# Mutational analysis of a nanobody interface

The target was a bacterial gamma-butyrobetaine hydroxylase-like N-terminal domain-containing protein.

Target sequence: MTENNFALFPNSLKKQGDDSLFIDWNDGHQGILGWKHLRGNCPCATCRDERDKPANPFHILKPSELVQPAPTSLVPVGHYAYRIVWNDGHDSGIYTLESLRALCQCQECIAKKTTT

Starting nanobody (numbered sequentially, not by an antibody scheme): QVQLVESGGGSVQAGGSLRLSCAASGNTSSIIQVGWFRQAPGKEREGVAALRTYYGYTYYADSVKGRFTVSLDNAKNTVYLQMNSLKPEDTALYYCAAKVMKRNGDFDYYYEFAYWGQGTQVTVSA

Co-folded model of the target and the binder:
Amino acid sequence: MTENNFALFPNSLKKQGDDSLFIDWNDGHQGILGWKHLRGNCPCATCRDERDKPANPFHILKPSELVQPAPTSLVPVGHYAYRIVWNDGHDSGIYTLESLRALCQCQECIAKKTTT
Amino acid sequence: QVQLVESGGGSVQAGGSLRLSCAASGNTSSIIQVGWFRQAPGKEREGVAALRTYYGYTYYADSVKGRFTVSLDNAKNTVYLQMNSLKPEDTALYYCAAKVMKRNGDFDYYYEFAYWGQGTQVTVSA
């Protein structure tokens, strides 16, 4: 057990272009997260339940599934998370700092996911 | 606005102990983290210890691990640095600083040590 228990924390967050959130992490990691990826991995109960369902060959696309996801705001929640408000009206997902780090799509993180 | 005032500095022989205090006032709920920094003459300022106010997580520089302990008294809005087993190389001016969130745009947030105390001198003689 280490005496240091300093959890992961961002130095900064910013929008990068039209398609990504950039996070500079306190451990030096340069994170990038696509908005489409974030929307598809929304942590709210409704979105989790939908992802956990078995594949449905009769699934009919919703109007929101046809629109490219884009954020309308990024709202801090306490000191531990951010809430994203989406252009499809969805706003119930609270992304913890740990979940934002786990969802990183930078070249380094993608490479780690493709190796065993 | 946040104001920080350090106290508790002084002179002590090697092997001794001191407790520094960092009293915070103003908008203290905005403080994400309190950090202790030190600067010896002719050297760059360095981080010593830090405490995250929400989770209570702590960090210590390698040079002070096991000897220094940072803690928070919420009732007094005061962060303490307990310094044990002091060495002459711990001699420095010690500062506390408060890290807060700043908004730079609709989707742009950053965190910085924006508020600093005046410093308190610690001198450890051989």
């Amino acid at each position: 057990m280490t005496e240091n228990n300093f959890a992961l924390f961002p130095n900064s967050l910013k929008k990068q272009g039209d398609d990504s959130l950039f996070i500079d992490w306190n451990d030096g990691h340069q994170g990038i997260l696509g908005w489409k990826h974030l929307r598809g991995n929304c942590p709210c109960a409704t979105c989790r339940d939908e992802r956990d369902k078995p594949a449905n060959p009769f699934h009919i696309l919703k109007p929101s599934e046809l629109v490219q996801p884009a954020p309308t705001s990024l709202v801090p929640v306490g000191h531990y998370a951010y809430r994203i408000v989406w252009n499809d009206g969805h706003d119930s997902g609270i992304y913890t700092l740990e979940s934002l780090r786990a969802l990183c799509q930078c070249q380094e993180c993608i490479a780690k996911k493709t190796t065993t | 606005q946040v104001q920080l005032v350090e106290s508790g500095g002084g002179s002590v022989q090697a092997g001794g102990s001191l407790r520094l205090s960092c009293a915070a006032s103003g908008n203290t709920s905005s403080i994400i983290q309190v950090g202790w920094f030190r600067q010896a003459p002719g050297k760059e300022r360095e981080g010593v210890a830090a405490l995250r106010t929400y989770y209570g997580y702590t960090y210590y520089a390698d040079s002070v691990k096991g000897r220094f302990t940072v803690s928070l008294d919420n009732a007094k809005n005061t962060v303490y640095l307990q310094m044990n087993s002091l060495k002459p190389e711990d001699t420095a001016l010690y500062y506390c600083a408060a890290k807060v969130m700043k908004r730079n745009g609709d989707f742009d947030y950053y965190y910085e040590f924006a508020y600093w105390g005046q410093g308190t001198q610690v001198t450890v003689s051989a």

No structure or outcome reported here was measured; all are computational predictions.

## 1. Positions 57 and 108

The first round changed binder Y to E at position 57 and D to W at position 108. Y57, in CDR2, had rested against target N5 and A7, while D108, in CDR3, had touched target K14 and hydrogen-bonded to the K15 backbone. In this variant, the predicted interaction was greatly weakened, and the starting design remained the parent sequence. No reliable pose emerged. Replacing a small acid beside target lysines with a bulky indole may have contributed, but the mutations were not separated.

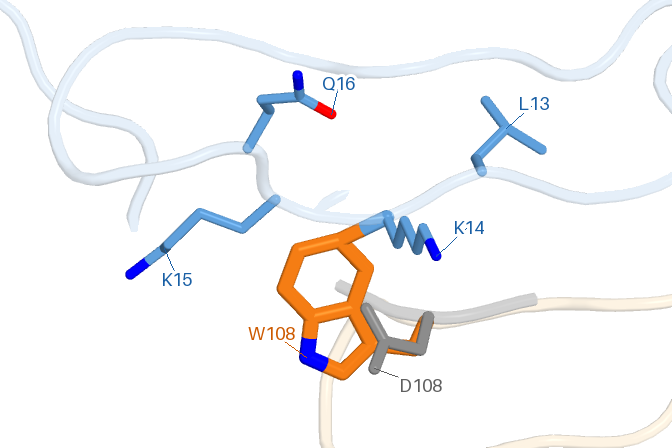
D to W at position 108 near target K14 and K15, with the old side chain in gray, the new one in orange and target residues in blue. Each close-up shows one of several predicted models, with close polar atoms joined by dashes; the description keeps to bonds found in a majority of the models.

## 2. Positions 54 and 107

Binder Y to W at position 54 was paired with F to E at position 107. Y54 (CDR2) had contacted target H79 and Y80, and F107 (CDR3) had lain against target K15 and P71 through L74. With these mutations, the target was predicted to be held far more weakly, and both were dropped. The complex could not be modelled with confidence. A carboxylate probably suited the phenyl ring's site poorly, although the larger ring at 54 could also have interfered.

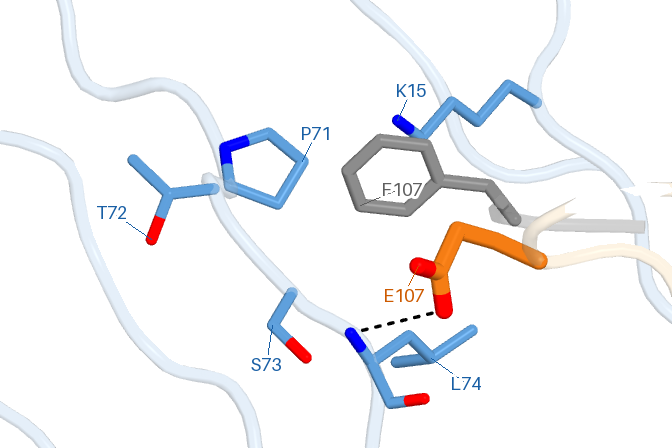
F to E at position 107, with target K15 and P71 through L74.

## 3. Positions 52, 59 and 107

This round combined R to I at position 52, Y to F at position 59 and F to Y at position 107. In CDR2, R52 had hydrogen-bonded to the target A7 backbone and touched F9, while Y59 had contacted target F6. F107 had occupied the site by target K15 and L74. Following these mutations, the binder was predicted to bind less tightly, so none was kept. Its placement was uncertain, and no single cause could be assigned.

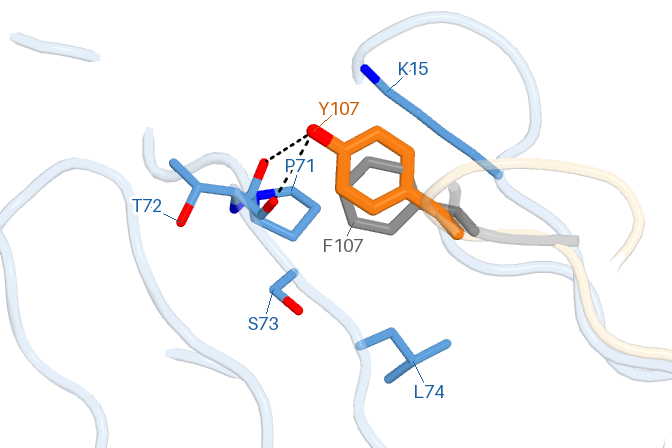
F to Y at position 107, with target K15 and P71 through L74.

## 4. Positions 54 and 110

Binder Y was changed to F at positions 54 and 110, where the tyrosines had touched target H79 and Y80, and target S12, respectively. The pair yielded a binder predicted to be about equivalent to the parent sequence, which was retained. Both phenylalanines preserved those contacts, suggesting that neither hydroxyl contributed much.

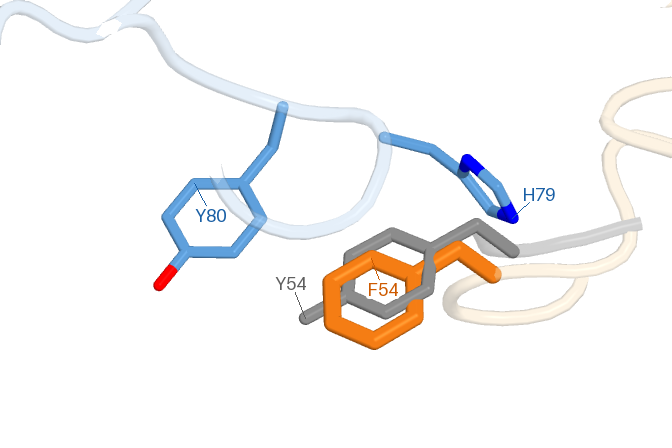
Y to F at position 54, with target H79 and Y80.

## 5. Position 52

R to K at position 52 replaced the binder side chain that had reached the target A7 backbone and F9. With lysine swapped in, the nanobody ended up a much weaker predicted binder, and the mutation was discarded. No dependable pose was obtained. Positive charge alone was evidently insufficient; a broad, flat group such as guanidinium may have fitted better against target F9.

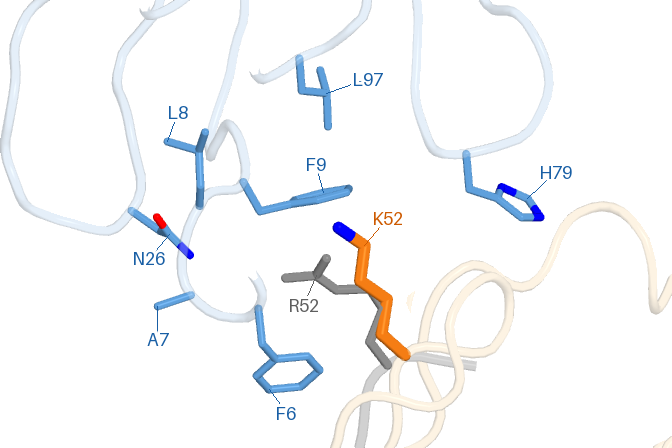
R to K at position 52, with target residues including A7, L8 and F9.

## 6. Positions 32 and 58

The mutations were I to V at position 32 (CDR1) and T to N at position 58 (CDR2). I32 had touched target F9 and H79, and T58 had made backbone-to-backbone hydrogen bonds with target N5 and F6. In this variant, the modelled interaction was weakened, and the parent sequence stood.

V32 kept its contacts, but N58 had no stable partner and binder Y57 left target A7. Binder R52 gained a salt bridge to target E98, and binder K99 met target F9. Losing the backbone pairing may have outweighed these gains, although neither mutation was tested alone.

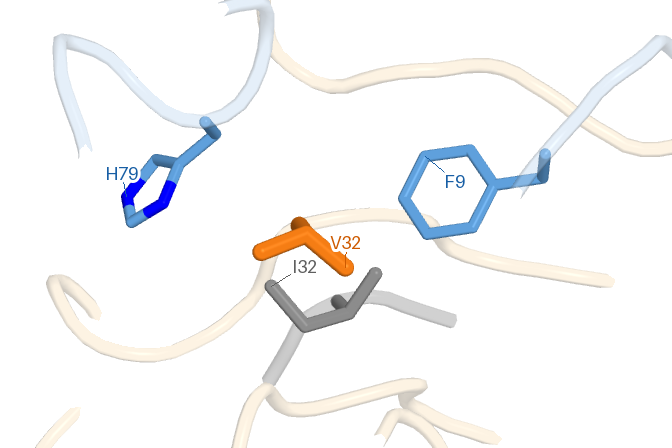
I to V at position 32, with target F9 and H79.

## 7. Position 109

Y to W at position 109 altered a CDR3 residue that had paired with the target L13 backbone, hydrogen-bonded to the L74 backbone and lain against L74, P76 and Y82. With tryptophan, the target was expected to be held more weakly, so tyrosine stayed. The pose was unresolved, but the indole was plausibly too large for this site.

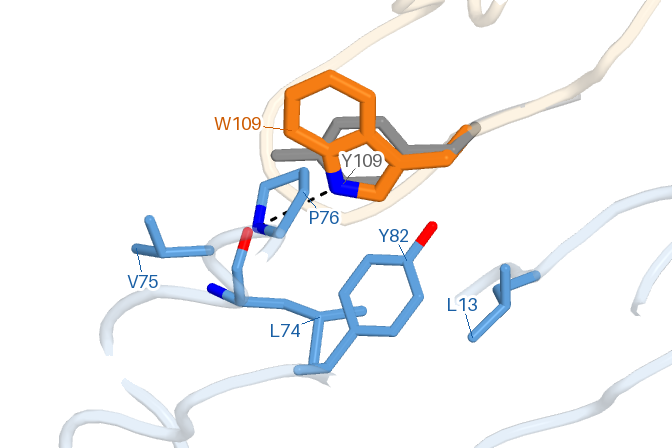
Y to W at position 109, with target L13, L74, P76 and Y82.

## 8. Positions 109, 110 and 113

CDR3 received Y to V at position 109, Y to E at position 110 and F to Y at position 113. Y109 had spanned target L13, L74, P76 and Y82, Y110 had touched target S12, and F113 had made no lasting contact. Following these mutations, the binder was predicted to bind more tightly and became the parent sequence.

V109 kept the backbone pairing with target L13 and now leaned on that residue. E110 retained target S12 and formed a salt bridge with K14, while Y113 remained uninvolved. Binder R103 acquired a hydrogen bond to the target L74 backbone, and binder F107 exchanged target T72 for W35. The charge pair and a strand-favoring valine were both plausible contributors, but this round could not apportion credit.

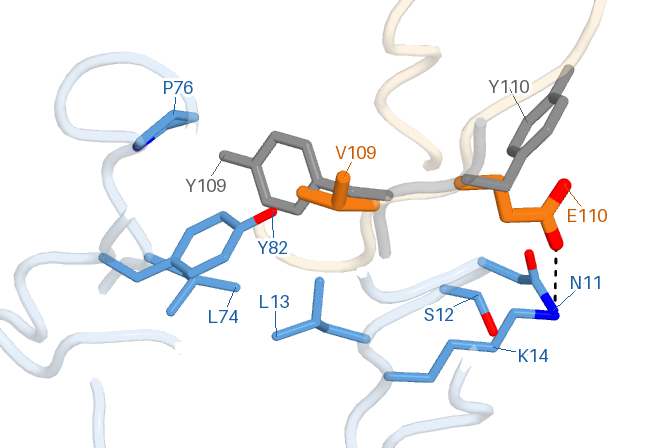
Y to V at position 109 and Y to E at position 110, with target residues including S12, L13, K14 and L74.

## 9. Position 108

D to L at position 108 replaced the binder residue that had contacted target K14 and the K15 backbone. This mutation yielded a far looser binder in the prediction and was not kept. No trustworthy pose resulted. Leucine cannot form side-chain hydrogen bonds or complement nearby lysines, so the site probably required a small polar or acidic group, consistent with the tryptophan variant of round 1.

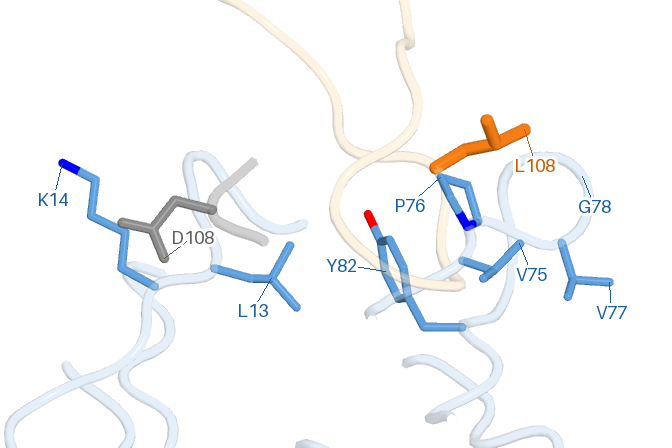
D to L at position 108, with the variant laid onto the earlier design's pose near target residues including L13, K14 and P76.

## 10. Position 59

Y to D at position 59 changed a CDR2 residue that no longer touched the target consistently in the parent sequence. With aspartate swapped in, the nanobody ended up a stronger predicted binder and became the new parent sequence.

The pose shifted, and D59 contacted target F6 and A7 and hydrogen-bonded to the A7 backbone. Binder Q33 gained a hydrogen bond to target E3, and binder A50 met target F6. Binder Y54 traded target Y80 for G78, and binder V109 lost its packing against target L13. The short, polar side chain probably let the target's N-terminal loop settle closer than an aromatic ring allowed.

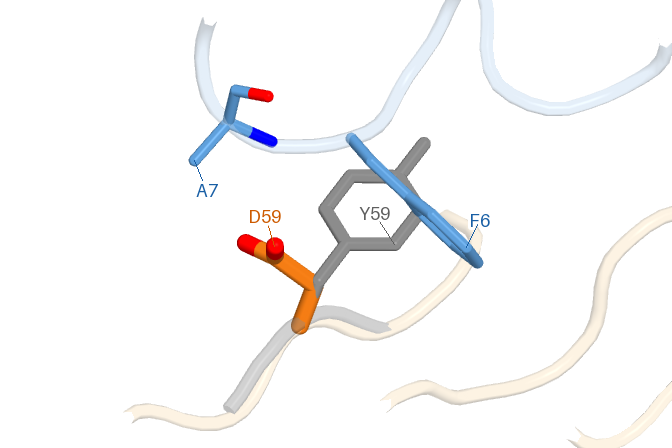
Y to D at position 59, with the old binder laid onto the new pose beside target F6 and A7.

## 11. Position 102

K to S at position 102 altered a CDR3 residue with no persistent target contact. In this variant, the predicted interaction was greatly weakened, and lysine was retained. No confident model of the complex emerged, and the contacts did not explain the result; an effect on loop shape was one possibility.

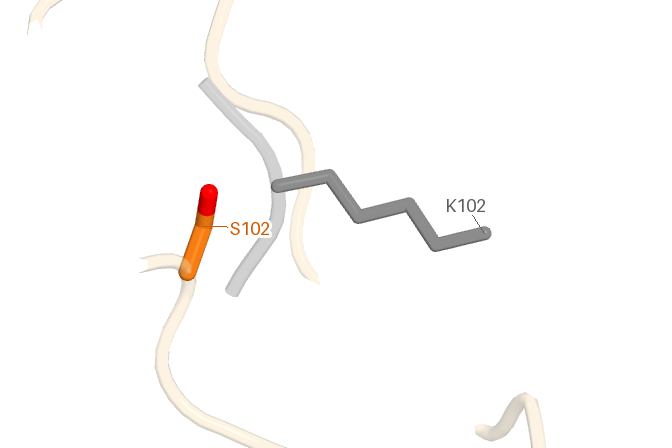
K to S at position 102, with the variant laid onto the earlier design's pose and no target residue close enough to draw.

## 12. Positions 99 and 103

This round paired K to H at position 99 with R to V at position 103, both in CDR3. K99 had formed a salt bridge with target E3, and R103 a hydrogen bond to the target L74 backbone. With these mutations, the target was predicted to be held far more weakly, and neither was adopted.

H99 touched target F9 instead, and V103 had no steady partner. Binder Q33 lost target E3, and binder D106 lost target S73 and L74. New contacts from binder Y54 to target Y80 and from binder F107 to target T72 and the K15 backbone apparently did not offset the missing polar interactions.

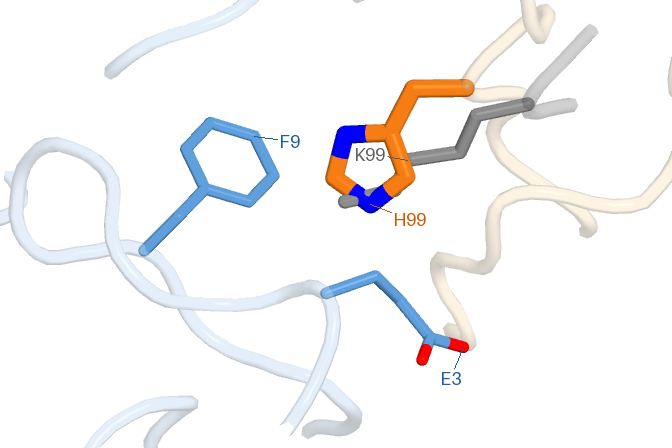
K to H at position 99, with target E3 and F9.

## 13. Position 106

D to L at position 106 changed a CDR3 residue that had touched target S73 and paired with the L74 backbone. Following this mutation, the binder was expected to bind about as tightly as the parent sequence, which was left unchanged. L106 made the same contacts, suggesting that the main chain mattered more here than the side chain.

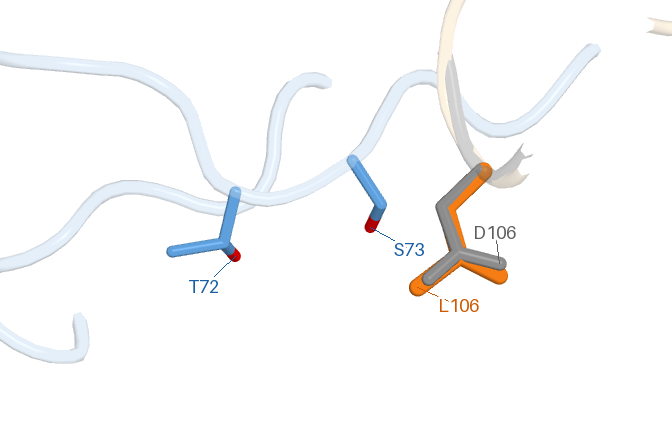
D to L at position 106, with target T72 and S73.

## 14. Positions 99 and 107

Binder K to E at position 99 accompanied F to Y at position 107. K99 had paired with target E3, and F107 had nestled among target K15, L21, W35, P71, S73 and L74. The combination yielded a much looser predicted binder and was discarded. No reliable pose was found. Repulsion from target E3, a hydroxyl forced into a largely nonpolar pocket, or both could have been responsible.

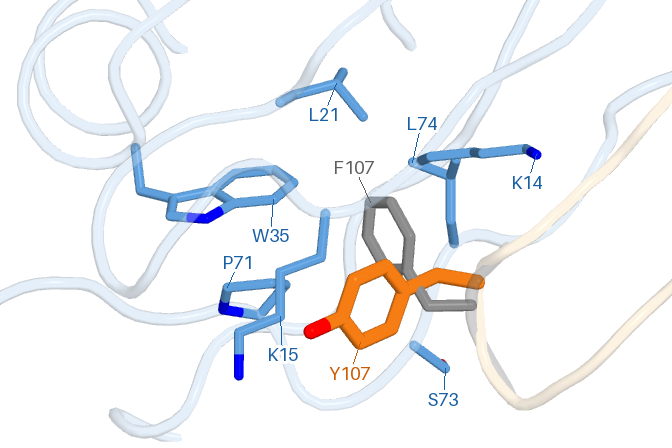
F to Y at position 107, with target residues including K15, L21, W35 and L74.

## 15. Positions 52 and 55

CDR2 received R to Y at position 52 and Y to S at position 55. R52 had by now hydrogen-bonded to the target L8 backbone while touching F9, and Y55 had rested on target Y80. With both swapped in, the nanobody ended up a stronger binder in the model and became the parent sequence.

Y52 lay against target F9 and H79, and S55 hydrogen-bonded to H79. The binder framework joined in, with F37 contacting target F6, and E46 and the G47 backbone hydrogen-bonding to target N5. Binder I32 and Y54 lost target H79, and binder Q33 lost target E3. Tyrosine may have supplied a flat face like arginine's, which lysine and isoleucine lacked, but its effect was not separated from serine's.

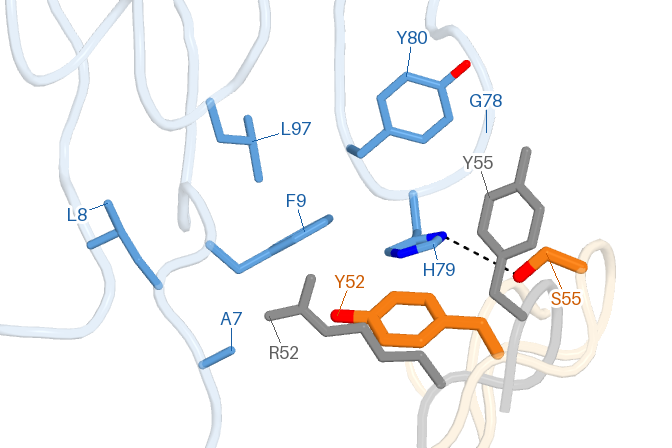
R to Y at position 52 and Y to S at position 55, with target residues including F9, H79 and Y80.

## 16. Position 107

F to H at position 107 replaced the binder ring enclosed by target K15, L21, W35, P71, S73 and L74. In this variant, the computed interaction was greatly weakened, and phenylalanine was retained. H107 kept target K15 and P71 and hydrogen-bonded to the P71 backbone but lost the rest, while binder V109 lost target L74. The pocket appeared to favor a wholly nonpolar ring, in line with the glutamate and tyrosine variants.

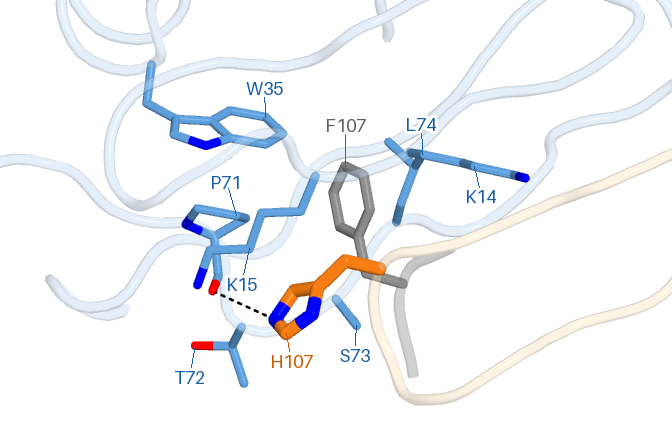
F to H at position 107, with target residues including K15, W35, P71 and L74.

## 17. Position 109

V to Y at position 109 restored the starting residue where binder V109 had paired with the target L13 backbone and touched L13 and L74. With tyrosine, the target was predicted to be held more weakly, so valine stayed.

Y109 regained its original contacts, and binder Y54, K99 and F107 picked up target H79, E3 and T72, respectively. However, binder R103 and D106 lost their hydrogen bonds to the target L74 backbone, and binder S55 lost its bond to target H79. Tyrosine, and perhaps tryptophan earlier, probably crowded the neighboring CDR3 residues away from L74.

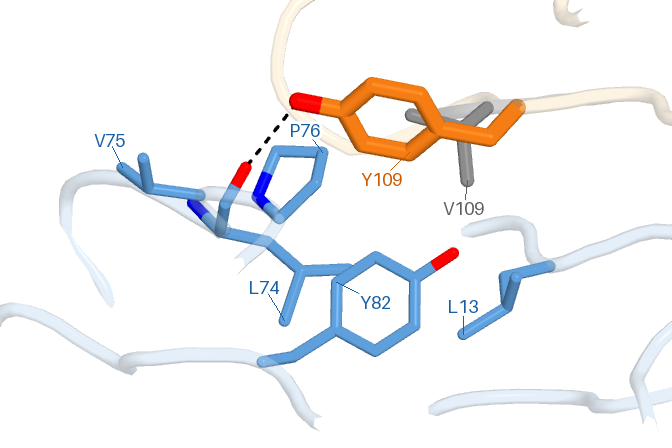
V to Y at position 109, with target L13, L74, P76 and Y82.

## Best design and target preferences

The best design came from round 15 and also carried the mutations of rounds 8 and 10. It had a confidently modelled interface and was predicted to bind far more tightly than the starting nanobody.

Final sequence: QVQLVESGGGSVQAGGSLRLSCAASGNTSSIIQVGWFRQAPGKEREGVAALYTYSGYTDYADSVKGRFTVSLDNAKNTVYLQMNSLKPEDTALYYCAAKVMKRNGDFDVEYEYAYWGQGTQVTVSA

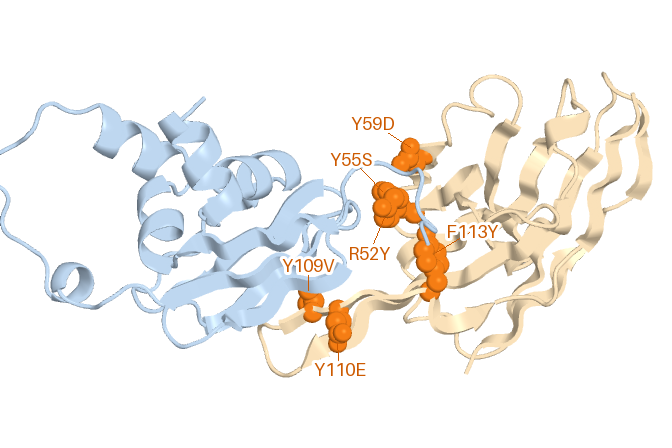
The whole final complex, with the target in pale blue, the binder in pale orange and side chains differing from the start as orange spheres.

The predictions favored a CDR3 paired through its backbone with target N11, L13 and L74. They preferred phenylalanine at binder position 107, by target L21 and W35, aspartate at 108, and a compact valine at 109. Glutamate at 110, opposite target K14, belonged to a favored combination. Binder Y111 and R103, never varied alone, hydrogen-bonded to target Y82 and the L74 backbone, respectively.

In CDR2, the predictions favored a short aspartate at 59 against target F6 and A7, and tyrosine at 52 together with serine at 55 around target F9 and H79. Binder position 106 tolerated leucine, and 54 tolerated phenylalanine. The models disfavored polar groups at 107, hydrophobic replacements at 108, large aromatics at 109, lysine at 52, and serine in place of the non-contacting binder K102.